# Design review of a nanobody against a Bacteroidota XRE family regulator

The starting design was a nanobody modelled against the N-terminal loop and adjoining helices of an XRE family transcriptional regulator from Bacteroidota. All structures and effects described here are model predictions, untested by experiment.

Target sequence: MTDKSYIDWHQMSDKALGEVIGNFINHHRLQQNLSQEEVSSRASISRSTLSLLEKGEKVNVGTLIQVLRVLNLLYVFDMFKVEQQISPIAALKAASKQRQKASPSKNIEQKKDDLGW

Starting nanobody: QVQLVESGGGLVQAGGSLRLSCAASGSIFSIVQMGWYRQAPGKQRELVAAITFGGTINYADSVKGRFTISRDNAKNTVYLQMNSLKPGDTAVYYCNLIQFVGFGLVSYWGQGTQVTVSS

Folding the sequences together gives this model.
Amino acid sequence: MTDKSYIDWHQMSDKALGEVIGNFINHHRLQQNLSQEEVSSRASISRSTLSLLEKGEKVNVGTLIQVLRVLNLLYVFDMFKVEQQISPIAALKAASKQRQKASPSKNIEQKKDDLGW
Amino acid sequence: QVQLVESGGGLVQAGGSLRLSCAASGSIFSIVQMGWYRQAPGKQRELVAAITFGGTINYADSVKGRFTISRDNAKNTVYLQMNSLKPGDTAVYYCNLIQFVGFGLVSYWGQGTQVTVSS
């Protein structure tokens, strides 16, 4: 019986996490039926560099990106998207500034101070 | 489909030893890691030891020096040698396997084996 889905990333060392990245690369290369020579040539790196990456050894980020590109795996960058949201604090600050602007008599000056942020 | 079969649990006196085994069978493709977790009643499941395919080992601090994880890749089997057992080691011990299947990582859990350490 397969139990989903919990992977305890926080218990893994940096070395073990590097091996996860390497295994990911190795897995997808083999699924695409590509040799290390084919992938390394397209990525403009040595075959030995690709072998080190697949073993989870340190490589520079540029090397990793080029290998992901060759394997059509750049979708992993979807996890780096940052969604912008109006925080409740920012909404409160905007409302506070509007109230200052909307007191032009008193009441009049609060509206004169209505800024677009 | 992956099946994990744990064995080797039981009752042992404090200071004693047990050896757990976990054999994986079924659709084994690209194993990333195998390991052992434990859960005592009323507590959260916690890591005990894990070993990656490349041989990188991680132990919980509470078992370092007393427990040893090892594997037999030909049999898709992981072992946990537990020495100098303490009553605090009493728990159900679960085998875990992580592998790639298609485009994703899948985590598998065994049914667990009871380890009871009496004082």

Numbering runs sequentially along each chain and follows no antibody scheme. The binder's CDR3 reached from target Y6, I7 and W9 to a helical face bearing N23, F24, H27 and H28. CDR2 gathered hydrogen bonds around target E19, CDR1 bonded to target H27, and the framework rested against target D3, D8 and Q11. Each step was compared with the parent sequence, meaning the best design up to that point.

## Step 1: F103P

Proline replaced F103 in CDR3, whose ring lay against target H28. The predicted effect was negative. The variant could not be placed reliably, leaving it unclear whether the lost ring or the stiffer backbone mattered.

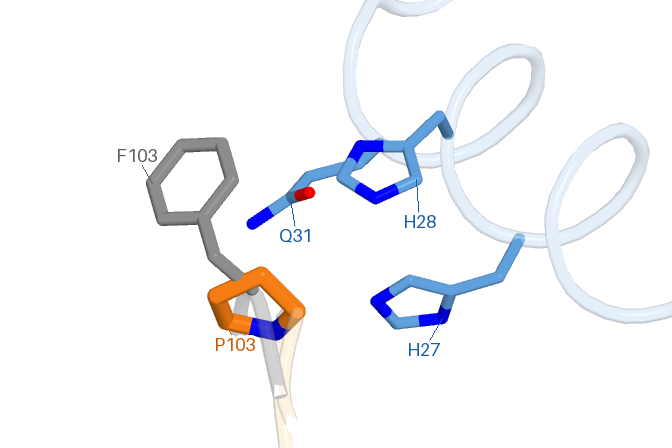
F103P near target H27, H28 and Q31, with the old side chain gray, the new one orange and target residues blue. Each close-up shows one of several predicted models, with close polar atoms joined by dashes; the description keeps to bonds found in a majority of the models.

## Step 2: F100V/G102Q

In CDR3, F100 rested on target N23, F24 and H27, while the G102 backbone hydrogen-bonded to that same histidine. Substituting valine and glutamine was predicted to impair binding. No dependable pose emerged. Valine probably covered less of the helix, although either substitution could have been responsible.

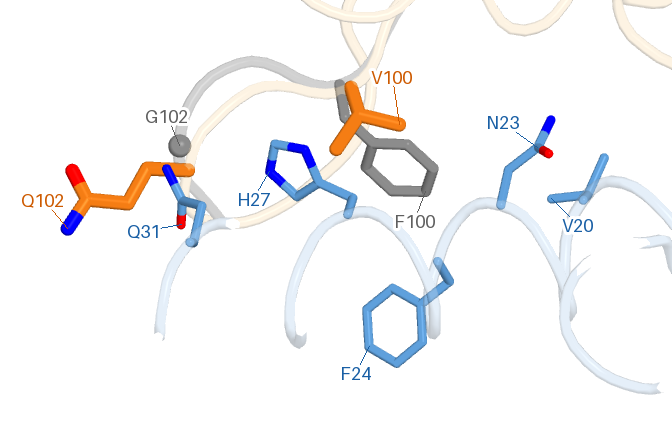
F100V/G102Q laid onto the parent's pose, beside target V20, N23, F24, H27 and Q31.

## Step 3: S30L/N58Q

Two hydrogen-bonding residues changed: CDR1 S30, the partner of target H27, and CDR2 N58, which reached the backbone of target Q11. The variant was less likely to bind, by the model, and its position was uncertain. Leucine lacks a hydroxyl and glutamine holds its amide farther out, so either bond may have suffered.

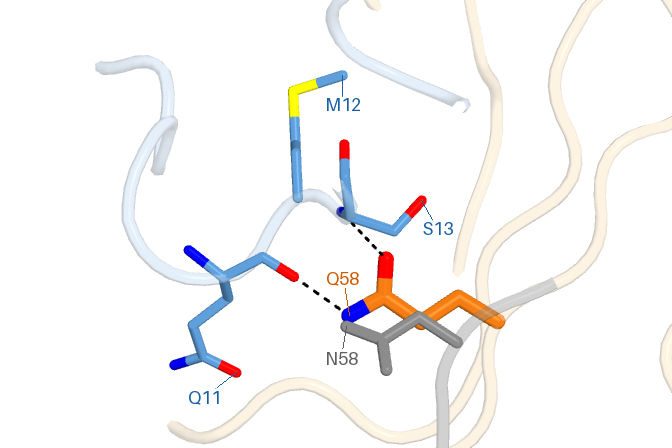
N58Q beside target Q11, M12 and S13.

## Step 4: T56R

Arginine replaced CDR2 T56, which touched target K15 and A16 and hydrogen-bonded to target E19. Predicted binding was reduced, with no well-defined complex. Although arginine can pair with glutamate, its length and its charge near target K15 may have suited this site poorly.

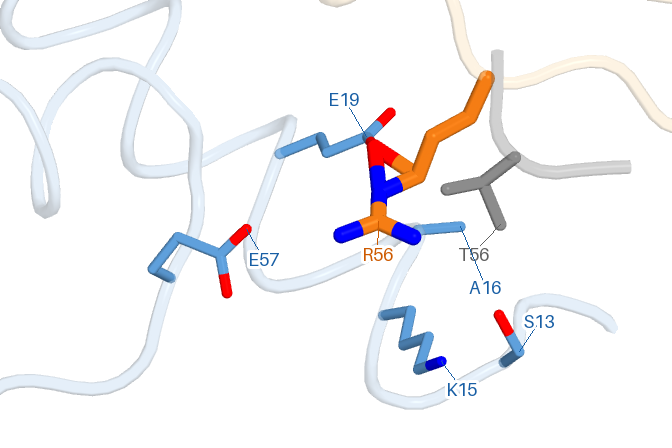
T56R with target S13, K15, A16, E19 and E57.

## Step 5: Y108S

Y108, at the end of CDR3, only grazed target T2. Changing it to serine was expected to reduce affinity. No reliable pose resulted, and so faint an original contact did not explain the loss.

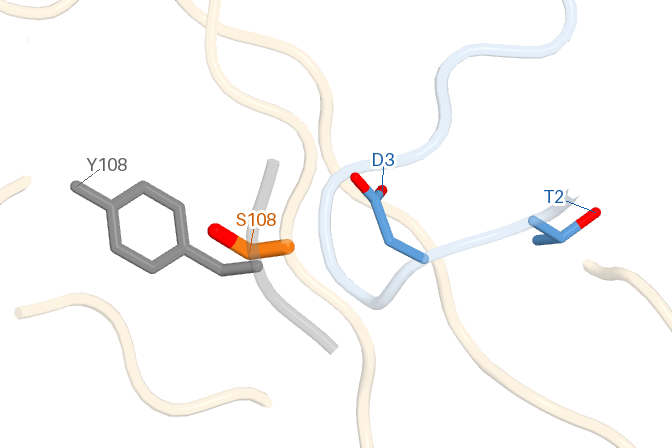
Y108S near target T2 and D3.

## Step 6: F100P/G104P

Prolines entered CDR3 at F100, which covered target N23, F24 and H27, and at G104, which had no consistent partner. The pair was predicted to impair binding, and the model settled on no clear arrangement. Losing the ring and restricting the loop's backbone were both plausible causes.

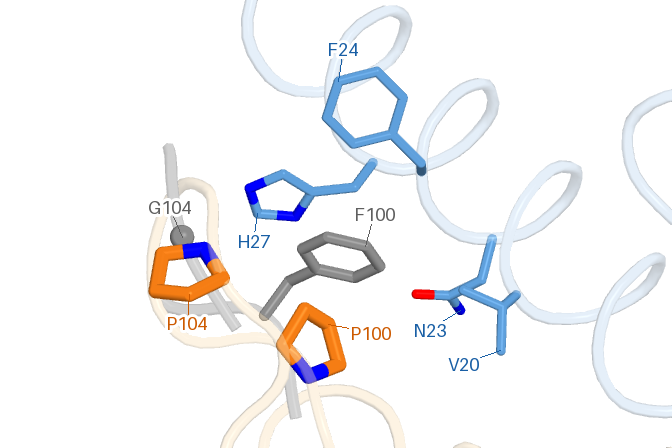
F100P/G104P with target V20, N23, F24 and H27.

## Step 7: G102H/Y108H

Histidines replaced two CDR3 residues: G102, whose backbone bonded to target H27, and Y108, which brushed target T2. The predicted effect was negative, and the new contacts could not be established. A side chain at binder position 102 may have disturbed the loop, but neither substitution was tried alone.

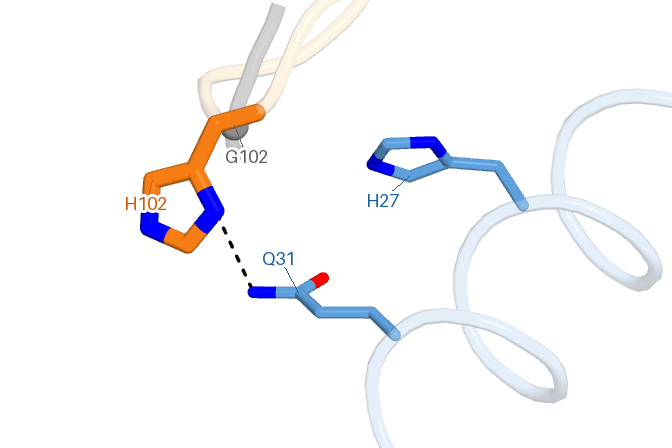
G102H beside target H27 and Q31.

## Step 8: F103L/S107F

In CDR3, F103 leaned on target H28 and S107 hydrogen-bonded to the backbone of target Y6. With leucine and phenylalanine in their places, predicted binding was reduced. No trustworthy placement was found. Lost aromatic contact at the first site or added bulk at the second could have contributed.

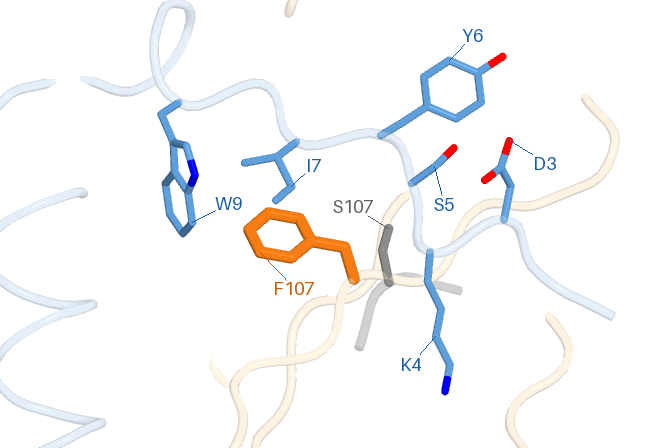
S107F with target D3, K4, S5, Y6, I7 and W9.

## Step 9: I98V

CDR3 I98, which sat against target I7, was shortened to valine. This made the nanobody less likely to bind, by the model. Its pose was unresolved, but removing even one carbon may have loosened the hydrophobic fit. The starting design remained the parent sequence.

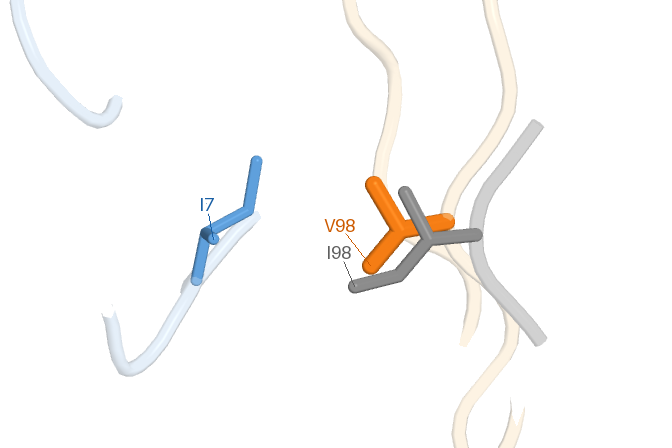
I98V beside target I7.

## Step 10: V32T/S107P

Threonine replaced CDR1 V32, which lightly touched target V20 and N23, and proline replaced CDR3 S107, the partner of the target Y6 backbone. Predicted binding was essentially unchanged, and the pair was not carried forward.

Binder T32 now met target V20, while P107 lay along target S5, Y6 and I7. The added packing may have offset the lost hydrogen bond, or the two substitutions may have had opposing effects.

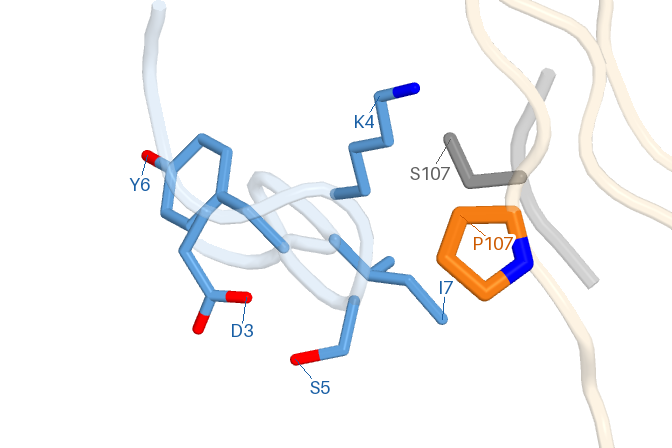
S107P along target D3, K4, S5, Y6 and I7.

## Step 11: Q33M

CDR1 Q33, in marginal contact with target M12, became methionine. The substitution was predicted to improve binding and entered the parent sequence.

Binder M33 and A50 both packed against target M12, V32 settled onto target V20, and framework Y37 bonded to the backbone of target D8. Binder N58 lost its bond to target Q11, and L105 lost contact with target I7. A flexible nonpolar side chain probably suited the target methionine better than an amide had.

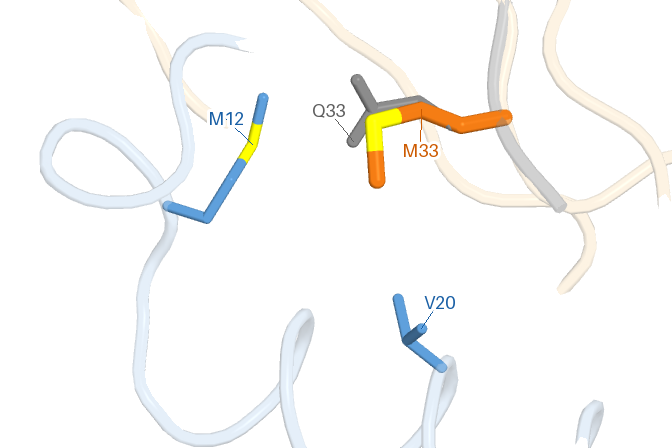
Q33M with target M12 and V20.

## Step 12: F100N

Asparagine replaced the CDR3 ring that lay across target N23, F24 and H27. The predicted effect was strongly negative. The model gave no convincing pose, but a small polar side chain was presumably a poor substitute for a broad ring beside two aromatic target residues.

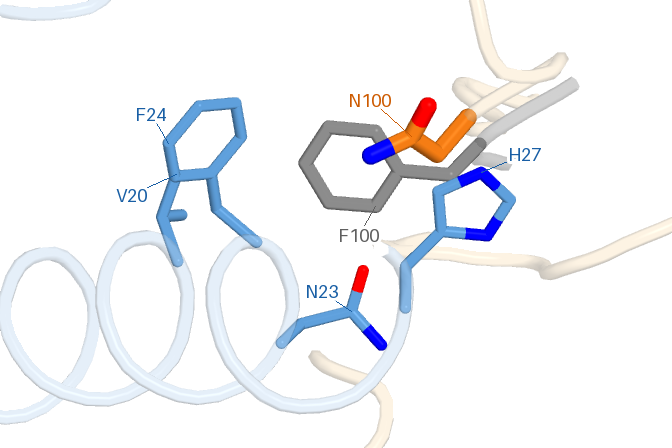
F100N near target V20, N23, F24 and H27.

## Step 13: V32N/A50Y

CDR1 V32, resting on target V20, became asparagine, and CDR2 A50, against target M12, became tyrosine. Together they were expected to reduce affinity, and neither was kept.

Binder N32 only skimmed the target, whereas Y50 contacted target M12 and A16 and bonded to the target S13 backbone. Binder G54 and L105 gained contacts, while Y37, T56 and N58 lost some. Weaker packing on target V20 or displacement by the bulky tyrosine may have outweighed the gains.

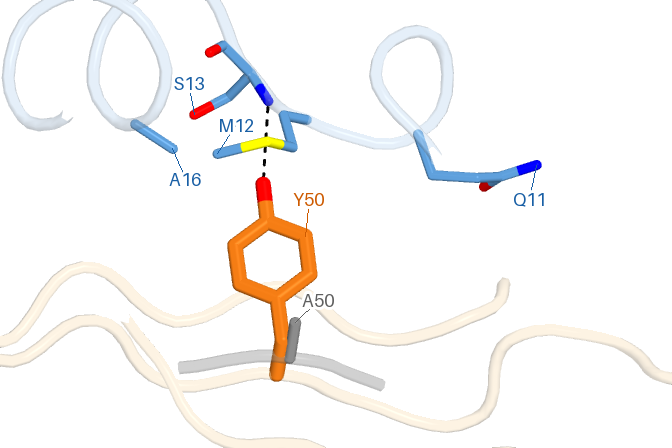
A50Y with target Q11, M12, S13 and A16.

## Step 14: V32T

CDR1 V32, still against target V20, was changed to threonine on its own. Predicted binding was improved, and this variant became the parent sequence.

Binder T32 kept the contact with target V20 and added packing and a hydrogen bond to target N23. The binder's G54 backbone also regained its bond to target E19. Threonine probably suited this partly polar patch because it preserved valine's branched shape while supplying a hydroxyl.

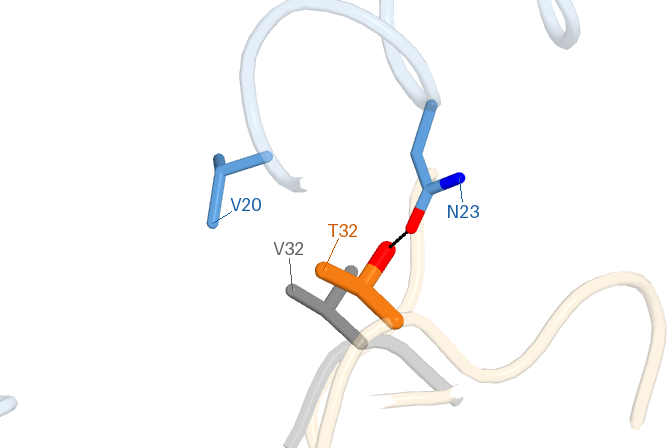
V32T beside target V20 and N23.

## Step 15: S107E

Glutamate replaced CDR3 S107, which in this parent lay against target I7. The predicted effect was about neutral, so serine stayed.

Binder E107 touched target S5 and I7 and hydrogen-bonded to target S5 and the Y6 backbone. Framework Y37 and W109 also reached target I7. The new bonds may have only repaid the cost of stripping water from a charged group.

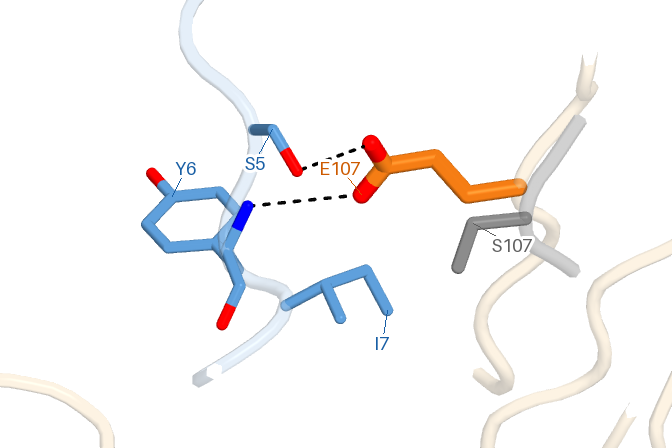
S107E along target S5, Y6 and I7.

## Step 16: F100L

CDR3 F100, now spanning target V20, N23, F24 and H27, became leucine. The variant was much less likely to bind, by the model.

Leucine retained those partners except target V20. The backbone bonds from binder G102 to target H27 and from binder G54 to target E19 also disappeared. Hydrophobicity alone seemed insufficient here, suggesting that the ring's reach and flat shape mattered.

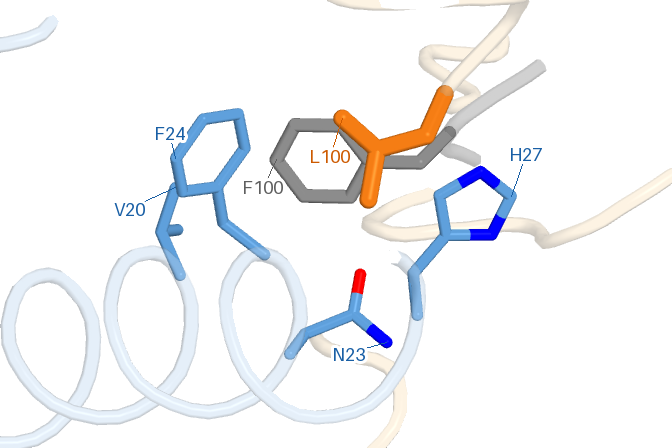
F100L with target V20, N23, F24 and H27.

## Step 17: T52M

Methionine replaced CDR2 T52, which contacted target A16 and E19 and hydrogen-bonded to the latter. This was expected to reduce affinity sharply.

Binder M52 touched target M12, A16 and E19 but made no hydrogen bond. Binder M33 and L47 lost their packing on target M12, and Y37 lost its bond to target D8. The longer side chain probably deprived the glutamate of a partner while disrupting the cluster around the target methionine.

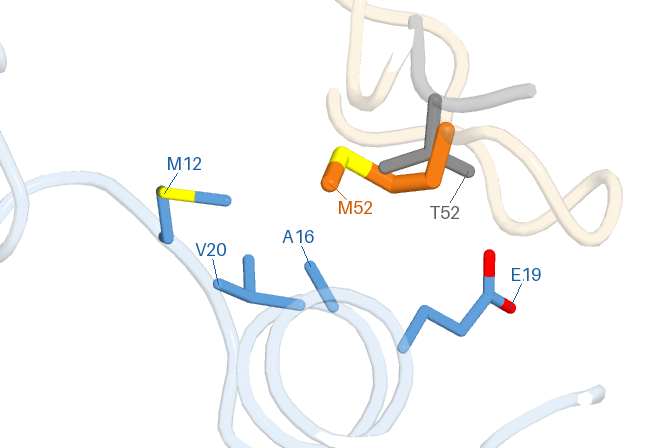
T52M near target M12, A16, E19 and V20.

## Step 18: F53K/F103P

Lysine replaced CDR2 F53, which just reached target E19 and N23, and proline replaced CDR3 F103, which rested on target H28. The pair was expected to enhance affinity, and both substitutions were kept.

Binder K53 remained in only glancing contact, while the P103 backbone hydrogen-bonded to target H28. Lysine may have offered a favorable charge near target E19, and proline may have set the loop for the new bond. F103P alone had impaired predicted binding in step 1, so either F53K compensated for it or its effect depended on the surrounding sequence.

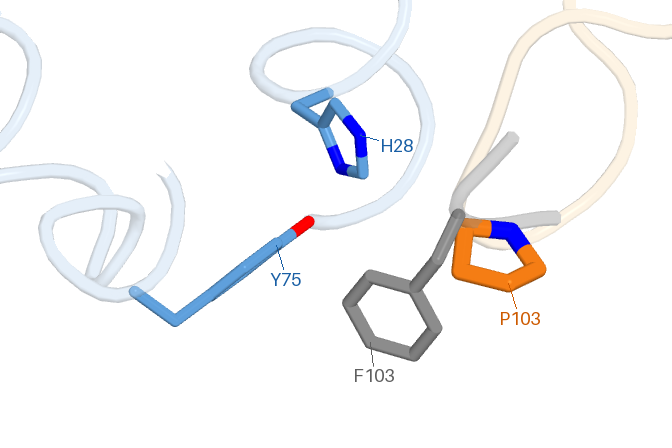
F103P with target H28 and Y75.

## The design with V32T/Q33M/F53K/F103P

The best design carried these four substitutions. By the model, it was far more likely to bind than the starting nanobody, although confidence in its interface was only moderate.

Final nanobody: QVQLVESGGGLVQAGGSLRLSCAASGSIFSITMMGWYRQAPGKQRELVAAITKGGTINYADSVKGRFTISRDNAKNTVYLQMNSLKPGDTAVYYCNLIQFVGPGLVSYWGQGTQVTVSS

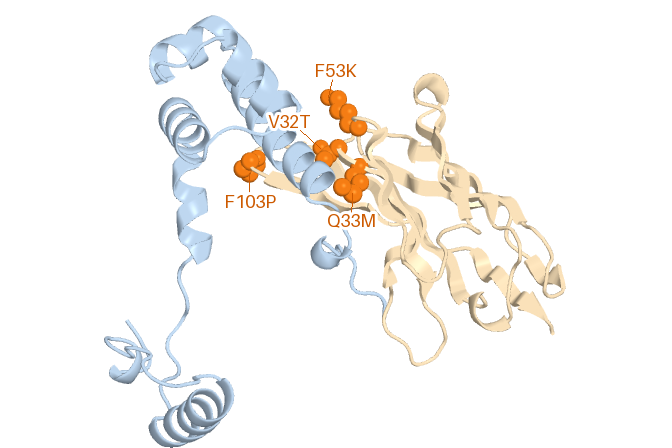
The final complex, with the target pale blue, the binder pale orange and side chains that differ from the start as orange spheres.

## What this target wants from a binder

The predictions favored phenylalanine at binder position 100, across target N23, F24 and H27, with neighboring CDR3 backbone groups bonding to target H27 and H28. Around target M12 they favored nonpolar packing from binder M33, alongside L47 and A50. Small hydroxyl-bearing side chains suited the partly polar patches: binder T32 met target V20 and N23, while T52 and T56 joined the G54 backbone in bonding to target E19. Framework Y37, R45 and W109 covered the target's N-terminal loop, and binder I98 and L105 supplied aliphatic contact with target W9.

The substitutions most clearly to avoid, by the model, were those that removed the ring of binder F100 or exchanged T52 for a long nonpolar side chain. T56R, I98V and Y108S were also disfavored, and extra contacts at binder position 107 brought no predicted gain. Lysine at binder position 53 and proline at 103 were favored as a pair, on a background that already held T32 and M33.